Designing a minibinder against an Escherichia RIO1 family regulatory kinase/ATPase

The surface this binder covers on its target, a RIO1 family regulatory kinase/ATPase from Escherichia, has two parts. One is a helical face with exposed hydrophobic side chains bordered by charged ones, and the other is an aromatic patch where helix, strands and loops meet.

The target sequence, possibly one domain of the protein: MIYPPPCIGRGLAGEVFKDPDNPGYVIKRYNKANSSDAQKECHLFNTYYGEGSAELFTEKEHTCLRMLEVPGVPLTRLSQFPENANKMFLDMIIDMGESKIIHGDLHMGNILFDEQNNRFWPIDFSNSYEHYYSLDKNSKLFVNEMADREFCSILKSLRENAISNI

The starting binder, 66 residues long: MSKELLDLLEAYLNVDEDMSLDDLVEIAREVYLNPYDDFKPFRKKGRKKSKSAREIKEEFRRRPRR

The predicted pose of the binder on its target:
């Protein structure tokens, strides 16, 4: 469901709204300058969440991406984390690695806690890479440095909050 | 599978709250960047009733209209 005026997310590439005609789905509407990015994002979302999870379409000359509304609450909105949050993060990272996807912009705001399934899920594949070992040398160096920084920041935050509650 | 990867998989199976931050980051990076396609053994024993990530994602795609 899309509520005027609230979009549920906004980035440099476009805005995201709930799809009123398809409950459980959201629509990302791309700015025309960024419409070439939509095909890659769609492909990577489907690679991770499975075939049929996202599809491209055009509405009034805007490229749009309909995709599953991933359940959960961003980690930035939690006052405390679930027990074993560090392991849940590693489980998510392993699942991404099995799909050969590098997120590219991983932080607490791009990870949802799905309480019903007790899992973490990544969102926003707009900066993602596929197949680490197929990258050129400079891209591999960048990815290694980015991953160390992102993981250190996230795991430190998860540990500090989980310890304080028990 | 190399010895180093096997060691990382064993470390992953034993991750707990007391593991150092440096070790956690190392495990995460190696499994994330996986230069080898050898991650299939990451299932916990005794969790046969738990849904896998793949099963949960399949349920996302099959969600009934609400």
């Amino acid at each position: 469901m899309i509520y005027p005026p609230p979009c549920i997310g906004r980035g440099l590439a476009g805005e995201v709204f709930k799809d009123p005609d398809n409950p459980g789905y959201v629509i990302k509407r791309y700015n025309k300058a960024n419409s070439s990015d939509a095909q890659k994002e769609c492909h990577l979302f489907n690679t991770y969440y499975g075939e049929g999870s996202a599809e491209l379409f055009t509405e009034k000359e805007h490229t749009c991406l309909r995709m599953l509304e991933v359940p959960g609450v961003p980690l930035t909105r939690l006052s405390q984390f679930p027990e074993n949050a560090n392991k849940m993060f590693l489980d998510m990272i392993i699942d991404m690695g099995e799909s050969k996807i590098i997120h590219g912009d991983l932080h607490m705001g791009n990870i949802l806690f799905d309480e019903q399934n007790n899992r973490f899920w990544p969102i926003d594949f707009s900066n993602s890479y596929e197949h680490y070992y197929s990258l050129d040398k400079n891209s591999k160096l960048f990815v290694n440095e980015m991953a160390d920084r992102e993981f250190c920041s996230i795991l430190k935050s998860l540990r500090e909050n989980a310890i304080s509650n028990i | 599978m190399s010895k180093e990867l096997l060691d990382l998989l064993e470390a992953y199976l034993n991750v707990d709250e007391d593991m150092s931050l440096d070790d956690l980051v190392e495990i995460a990076r190696e499994v994330y960047l996986n230069p080898y396609d050898d991650f299939k053994p990451f299932r916990k024993k005794g969790r046969k009733k738990s849904k896998s990530a793949r099963e949960i994602k399949e349920e996302f795609r099959r969600r009934p209209r609400r």

The binder's second helix lies along the helical face, setting Tyr32 among target Ile93, Met96, Ile102, Ala147 and Phe151. Its fourth helix covers the aromatic patch, with Phe60 against target Tyr49 and Trp121. Each step alters the reference, meaning the best design so far. All structures and effects on binding here come from computation, and none from experiment.

The first step, alanine 28 to glycine, lysine 51 to glycine and arginine 63 to glutamine, is predicted to be harmless. Binder Ala28 rests on target Phe151, which glycine only grazes, so that methyl group seems dispensable. Neutral steps like this leave the reference unchanged.

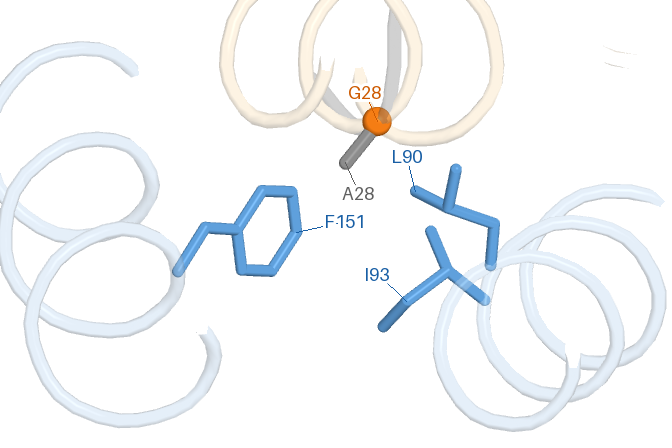
Alanine 28 to glycine near target Leu90, Ile93 and Phe151, with the old side chain gray, the new orange and the target's residues blue. Only one of the repeated predictions is pictured each time, with dashes for its possible hydrogen bonds; the text counts only contacts that most of the models share.

Proline 35 to leucine with phenylalanine 39 to isoleucine is predicted to be harmful. Neither original residue makes much contact, and the variant cannot be placed reliably, so the contacts offer no explanation.

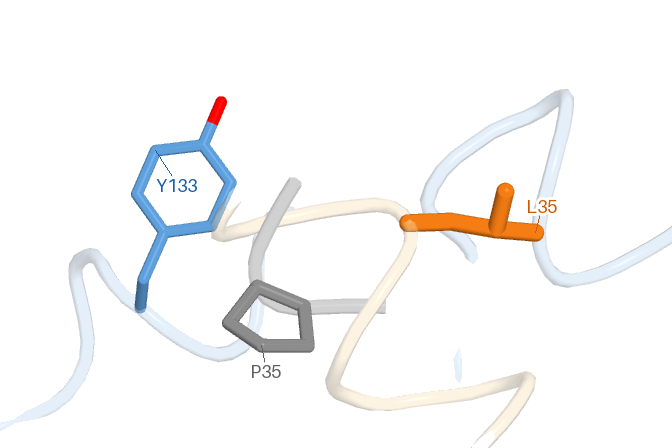
Proline 35 to leucine near target Tyr133, overlaid on the earlier pose.

Leucine 21 to serine, asparagine 34 to glutamate and arginine 66 to histidine leave predicted binding about the same. Serine gives up most of the leucine's packing against target Leu155 and Lys156, while the histidine reaches target Pro23, perhaps compensating.

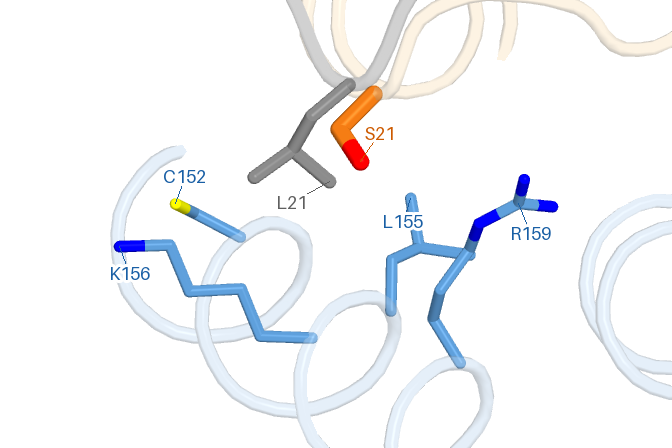
Leucine 21 to serine beside target Leu155 and Lys156.

Leucine 24 to arginine, leucine 33 to glutamine and lysine 44 to phenylalanine are predicted to destabilize the complex severely. In the reference, binder Leu24 meets target Asn86, and binder Leu33 meets target Ile102, Tyr132 and Asn144. The variant finds no convincing placement, plausibly because both leucines become polar, though no single replacement can be blamed.

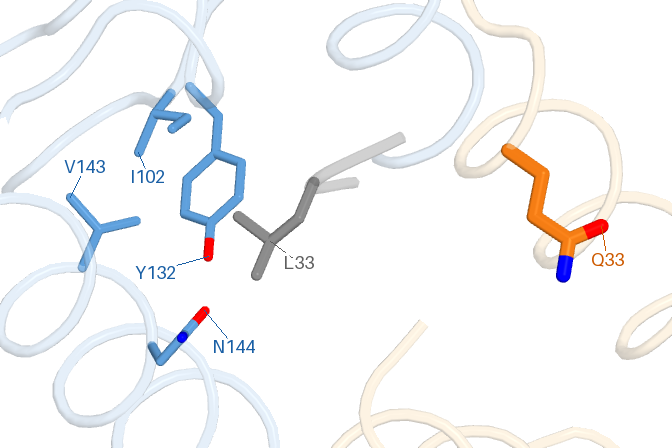
Leucine 33 to glutamine near target Ile102, Tyr132 and Asn144, overlaid on the earlier pose.

Valine 31 to leucine comes out ahead in the prediction and becomes the reference. Both side chains touch target Ile94, but the longer leucine probably fits against it more snugly. The binder's following loop also gains a backbone hydrogen bond from Asn34 to target Lys100, and its Pro35 settles against target Tyr133.

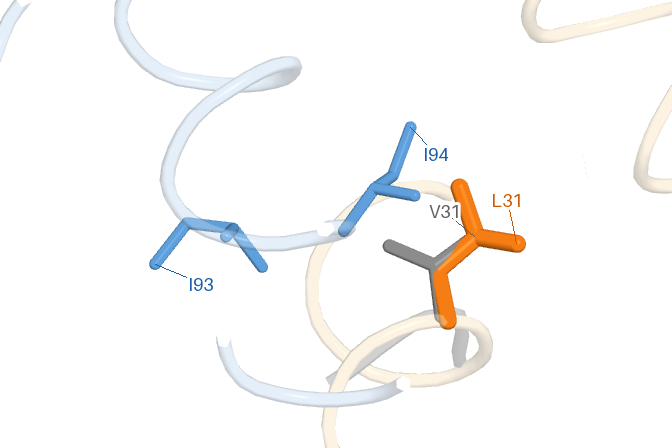
Valine 31 to leucine beside target Ile93 and Ile94.

With leucine 21 to tyrosine and arginine 54 to lysine, predicted binding is weaker. The tyrosine keeps target Lys156 but trades Cys152 and Leu155 for Arg159, while binder position 54 stays out of contact. Since serine is tolerated at 21, the ring's bulk may be the problem.

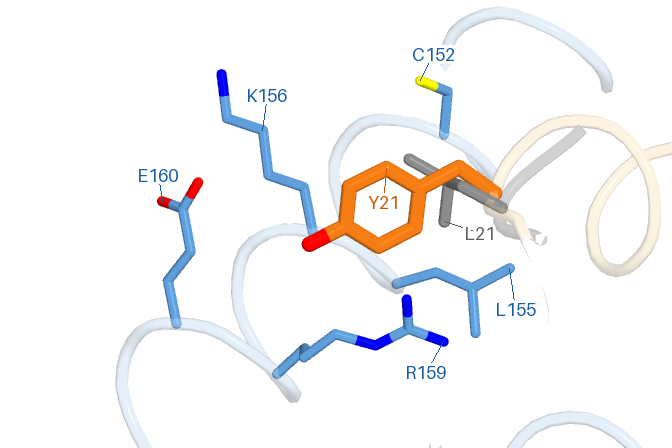
Leucine 21 to tyrosine near target Cys152, Leu155, Lys156 and Arg159.

Lysine 51 to arginine makes no clear predicted difference. The arginine gains a hydrogen bond to target Asn117, but binder Asn34 loses its bond to target Lys100, possibly an even exchange.

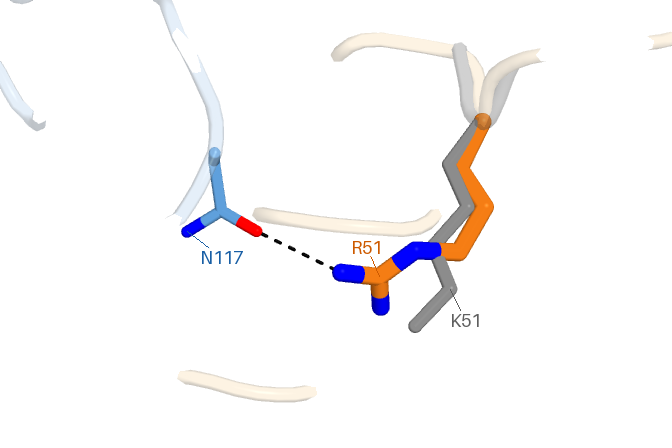
Lysine 51 to arginine beside target Asn117.

Asparagine 34 to histidine, isoleucine 56 to lysine and arginine 63 to asparagine come out level in the prediction. The binder shifts, and its histidine bonds to target Tyr133 instead of Gly97 and Lys100. The isoleucine's contacts with target Asn117, Arg119 and Trp121 disappear at no evident net cost.

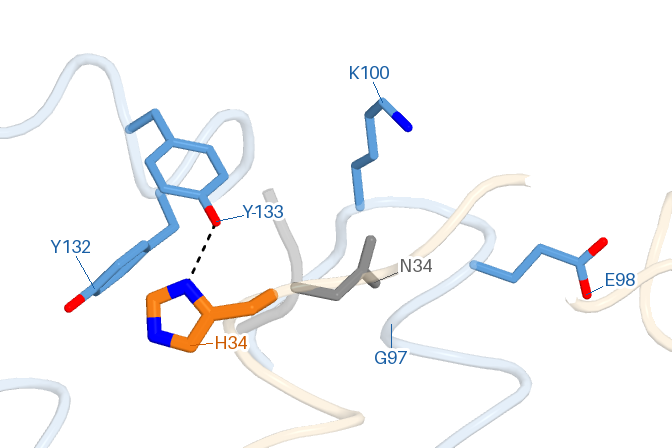
Asparagine 34 to histidine near target Gly97, Lys100 and Tyr133.

Tyrosine 36 to methionine is predicted to be harmless. Methionine lies against target Gly97 and Glu98, which may offset the loss of binder backbone hydrogen bonds to target Lys100.

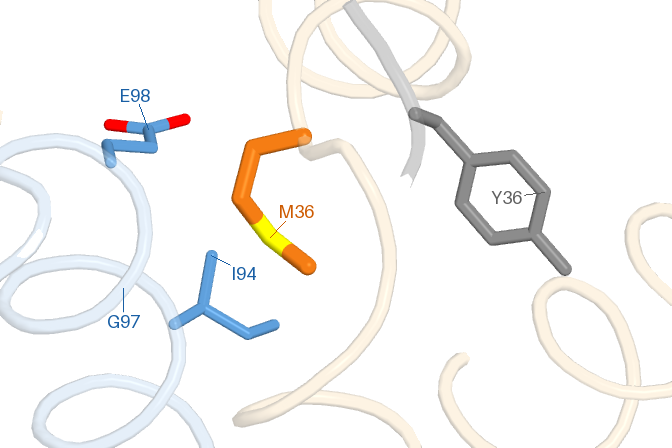
Tyrosine 36 to methionine near target Gly97 and Glu98, with the old binder overlaid on the new pose.

Asparagine 34 to alanine with alanine 53 to proline is predicted to boost binding, and both join Leu31 in the reference. Where binder Ala53 touches only target Trp121, proline also reaches Tyr48, Tyr49 and Asp95. Its ring suits aromatic neighbors and is readily accommodated near the start of a helix. Binder Ala34 keeps the backbone bond to target Lys100 but loses the one to Gly97, making proline the likelier contributor, though this step does not isolate it.

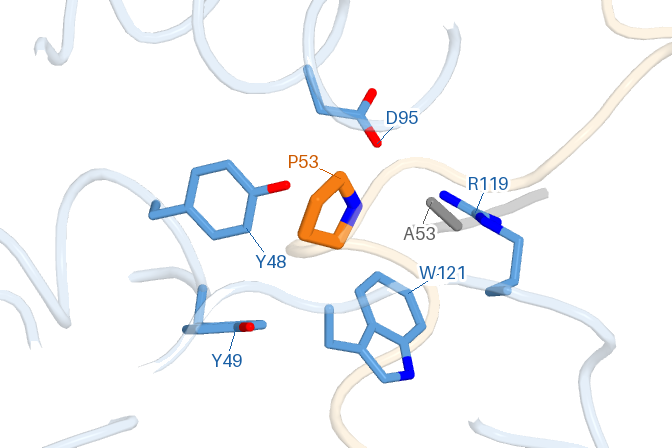
Alanine 53 to proline among target Tyr48, Tyr49, Asp95 and Trp121, with the old binder overlaid on the new pose.

Serine 50 to glutamate leaves predicted binding essentially unchanged. The serine only brushes target Arg119, and glutamate, despite its complementary charge, finds no lasting partner.

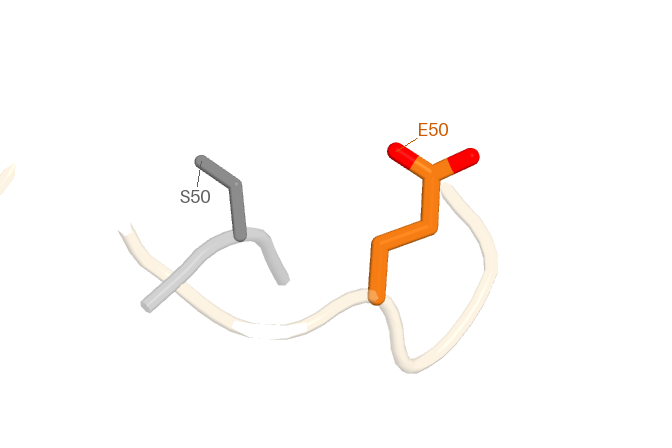
Serine 50 to glutamate, with the old binder overlaid on the new pose.

Leucine 13 to serine, tyrosine 36 to proline and serine 50 to arginine come out behind in the prediction. The arginine forms salt bridges with target Asp91 and Asp95 but approaches the positive Arg119. Binder Pro53 loses target Tyr48 and Asp95, and binder position 36 loses its backbone bond to target Lys100. Repulsion and disturbed packing may outweigh the new bridges.

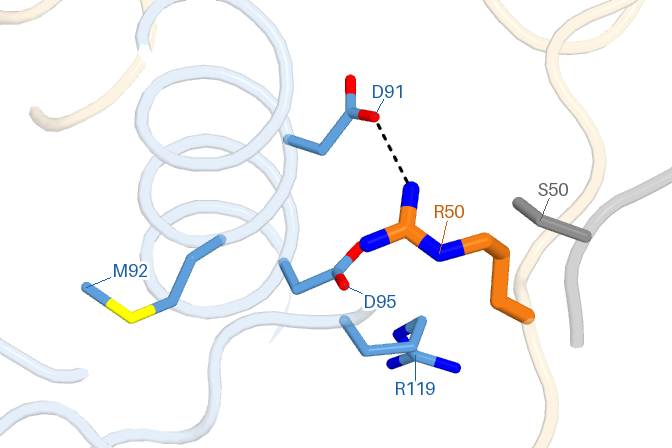
Serine 50 to arginine near target Asp91, Asp95 and Arg119.

Valine 15 to alanine, tyrosine 32 to leucine and leucine 33 to alanine are predicted to diminish binding greatly. The binder shifts, and its position 15 lets go of target Lys87 and Leu90. Binder Leu32 retains target Ile102 and Phe151 but loses Ile93, Met96, Ala147 and the hydrogen bond to the His103 backbone. Binder Ala33 keeps its predecessor's contacts, so suspicion falls mainly on the other two replacements.

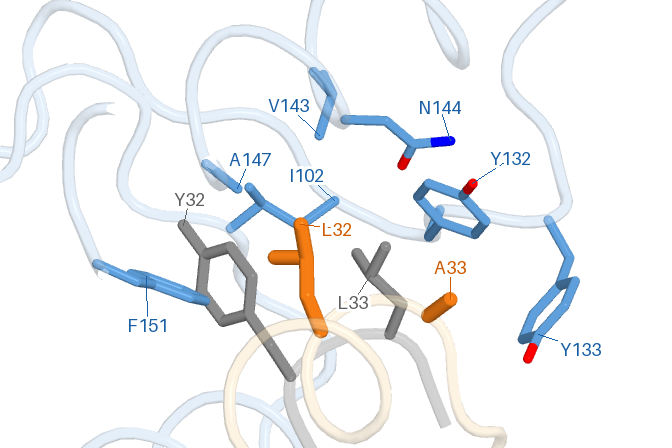
Tyrosine 32 to leucine and leucine 33 to alanine near target Ile102, Tyr132, Tyr133 and Phe151.

Glutamate 17 to aspartate, methionine 19 to threonine and glycine 46 to tyrosine are predicted to stabilize the complex, and all three enter the reference. The first two keep the same contacts with target Arg159. The tyrosine reaches target Ile94, which glycine cannot, and binder Arg43 gains packing against target Glu98. Better coverage by the third helix is a plausible cause, although backbone bonds to target Lys100 are lost.

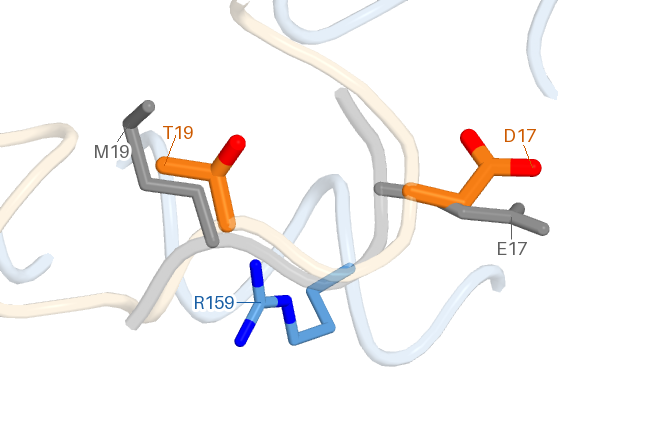
Methionine 19 to threonine and glutamate 17 to aspartate beside target Arg159.

Tyrosine 36 to proline, phenylalanine 39 to proline and serine 50 to arginine give weaker predicted binding. Binder position 36 exchanges target Ile94, Gly97 and Glu98 for Tyr133, and the arginine again pairs with target Asp95 while sitting near Arg119. Two prolines may also distort the binder's third helix.

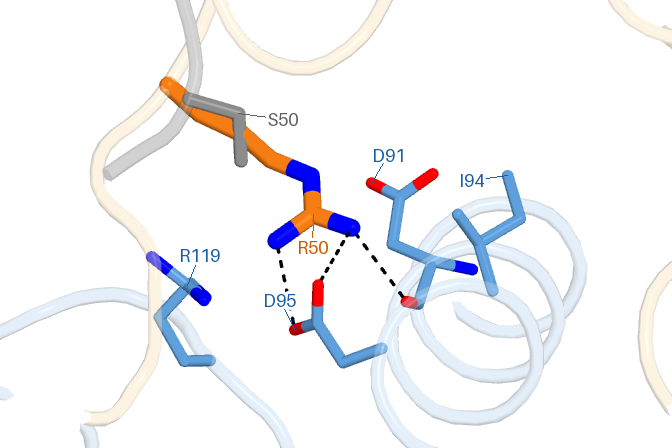
Serine 50 to arginine among target Asp91, Ile94, Asp95 and Arg119.

Arginine 43 to lysine, proline 53 to glycine and arginine 63 to lysine are predicted to be harmful. Binder Lys43 preserves the salt bridge to target Glu98, but glycine surrenders nearly all the proline's packing. Binder Arg63, which by now touches target Pro71 and Gln116 and pairs with Asp114, loses those contacts as lysine. Either loss could account for the result.

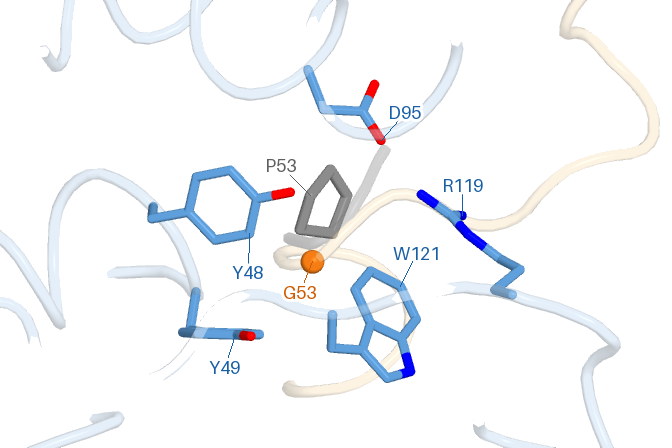
Proline 53 to glycine near target Tyr48, Tyr49, Asp95 and Trp121.

The best design carries Asp17, Thr19, Leu31, Ala34, Tyr46 and Pro53. Its interface is modelled with confidence, and it comes out far ahead of the start in the prediction.

Its sequence: MSKELLDLLEAYLNVDDDTSLDDLVEIARELYLAPYDDFKPFRKKYRKKSKSPREIKEEFRRRPRR

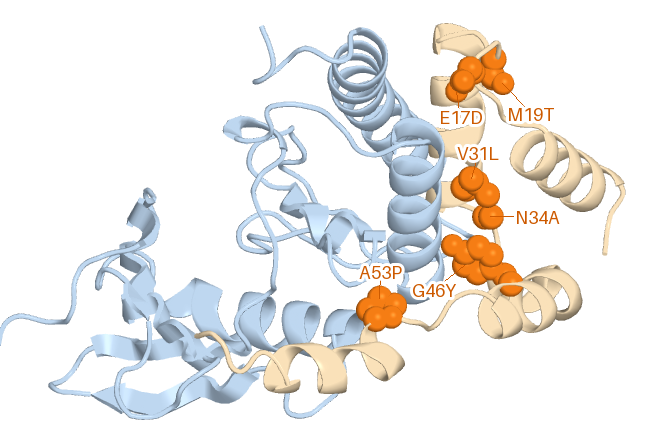
The final complex, with the target pale blue, the binder pale orange and side chains that differ from the start as orange spheres.

On the helical face, the predictions favor keeping binder Tyr32, whose ring packs among hydrophobic residues while it bonds to the target backbone, along with nonpolar side chains at binder positions 15, 24 and 33. That evidence comes from combined replacements. They also favor surrounding target Ile94 with large hydrophobic or aromatic groups, including binder Leu31, the one gain shown in isolation, and probably Tyr46. At the aromatic patch they favor proline at binder position 53, alongside Phe60, which is never varied, and an arginine at 63 able to reach target Asp114.

The predictions disfavor combinations that shrink the binder's main packing residues or make them polar, put a bulky ring at 21, or pair proline at 36 with arginine at 50. An extra hydrogen bond or salt bridge at the rim is not enough on its own, and the predicted gains all accompany added packing.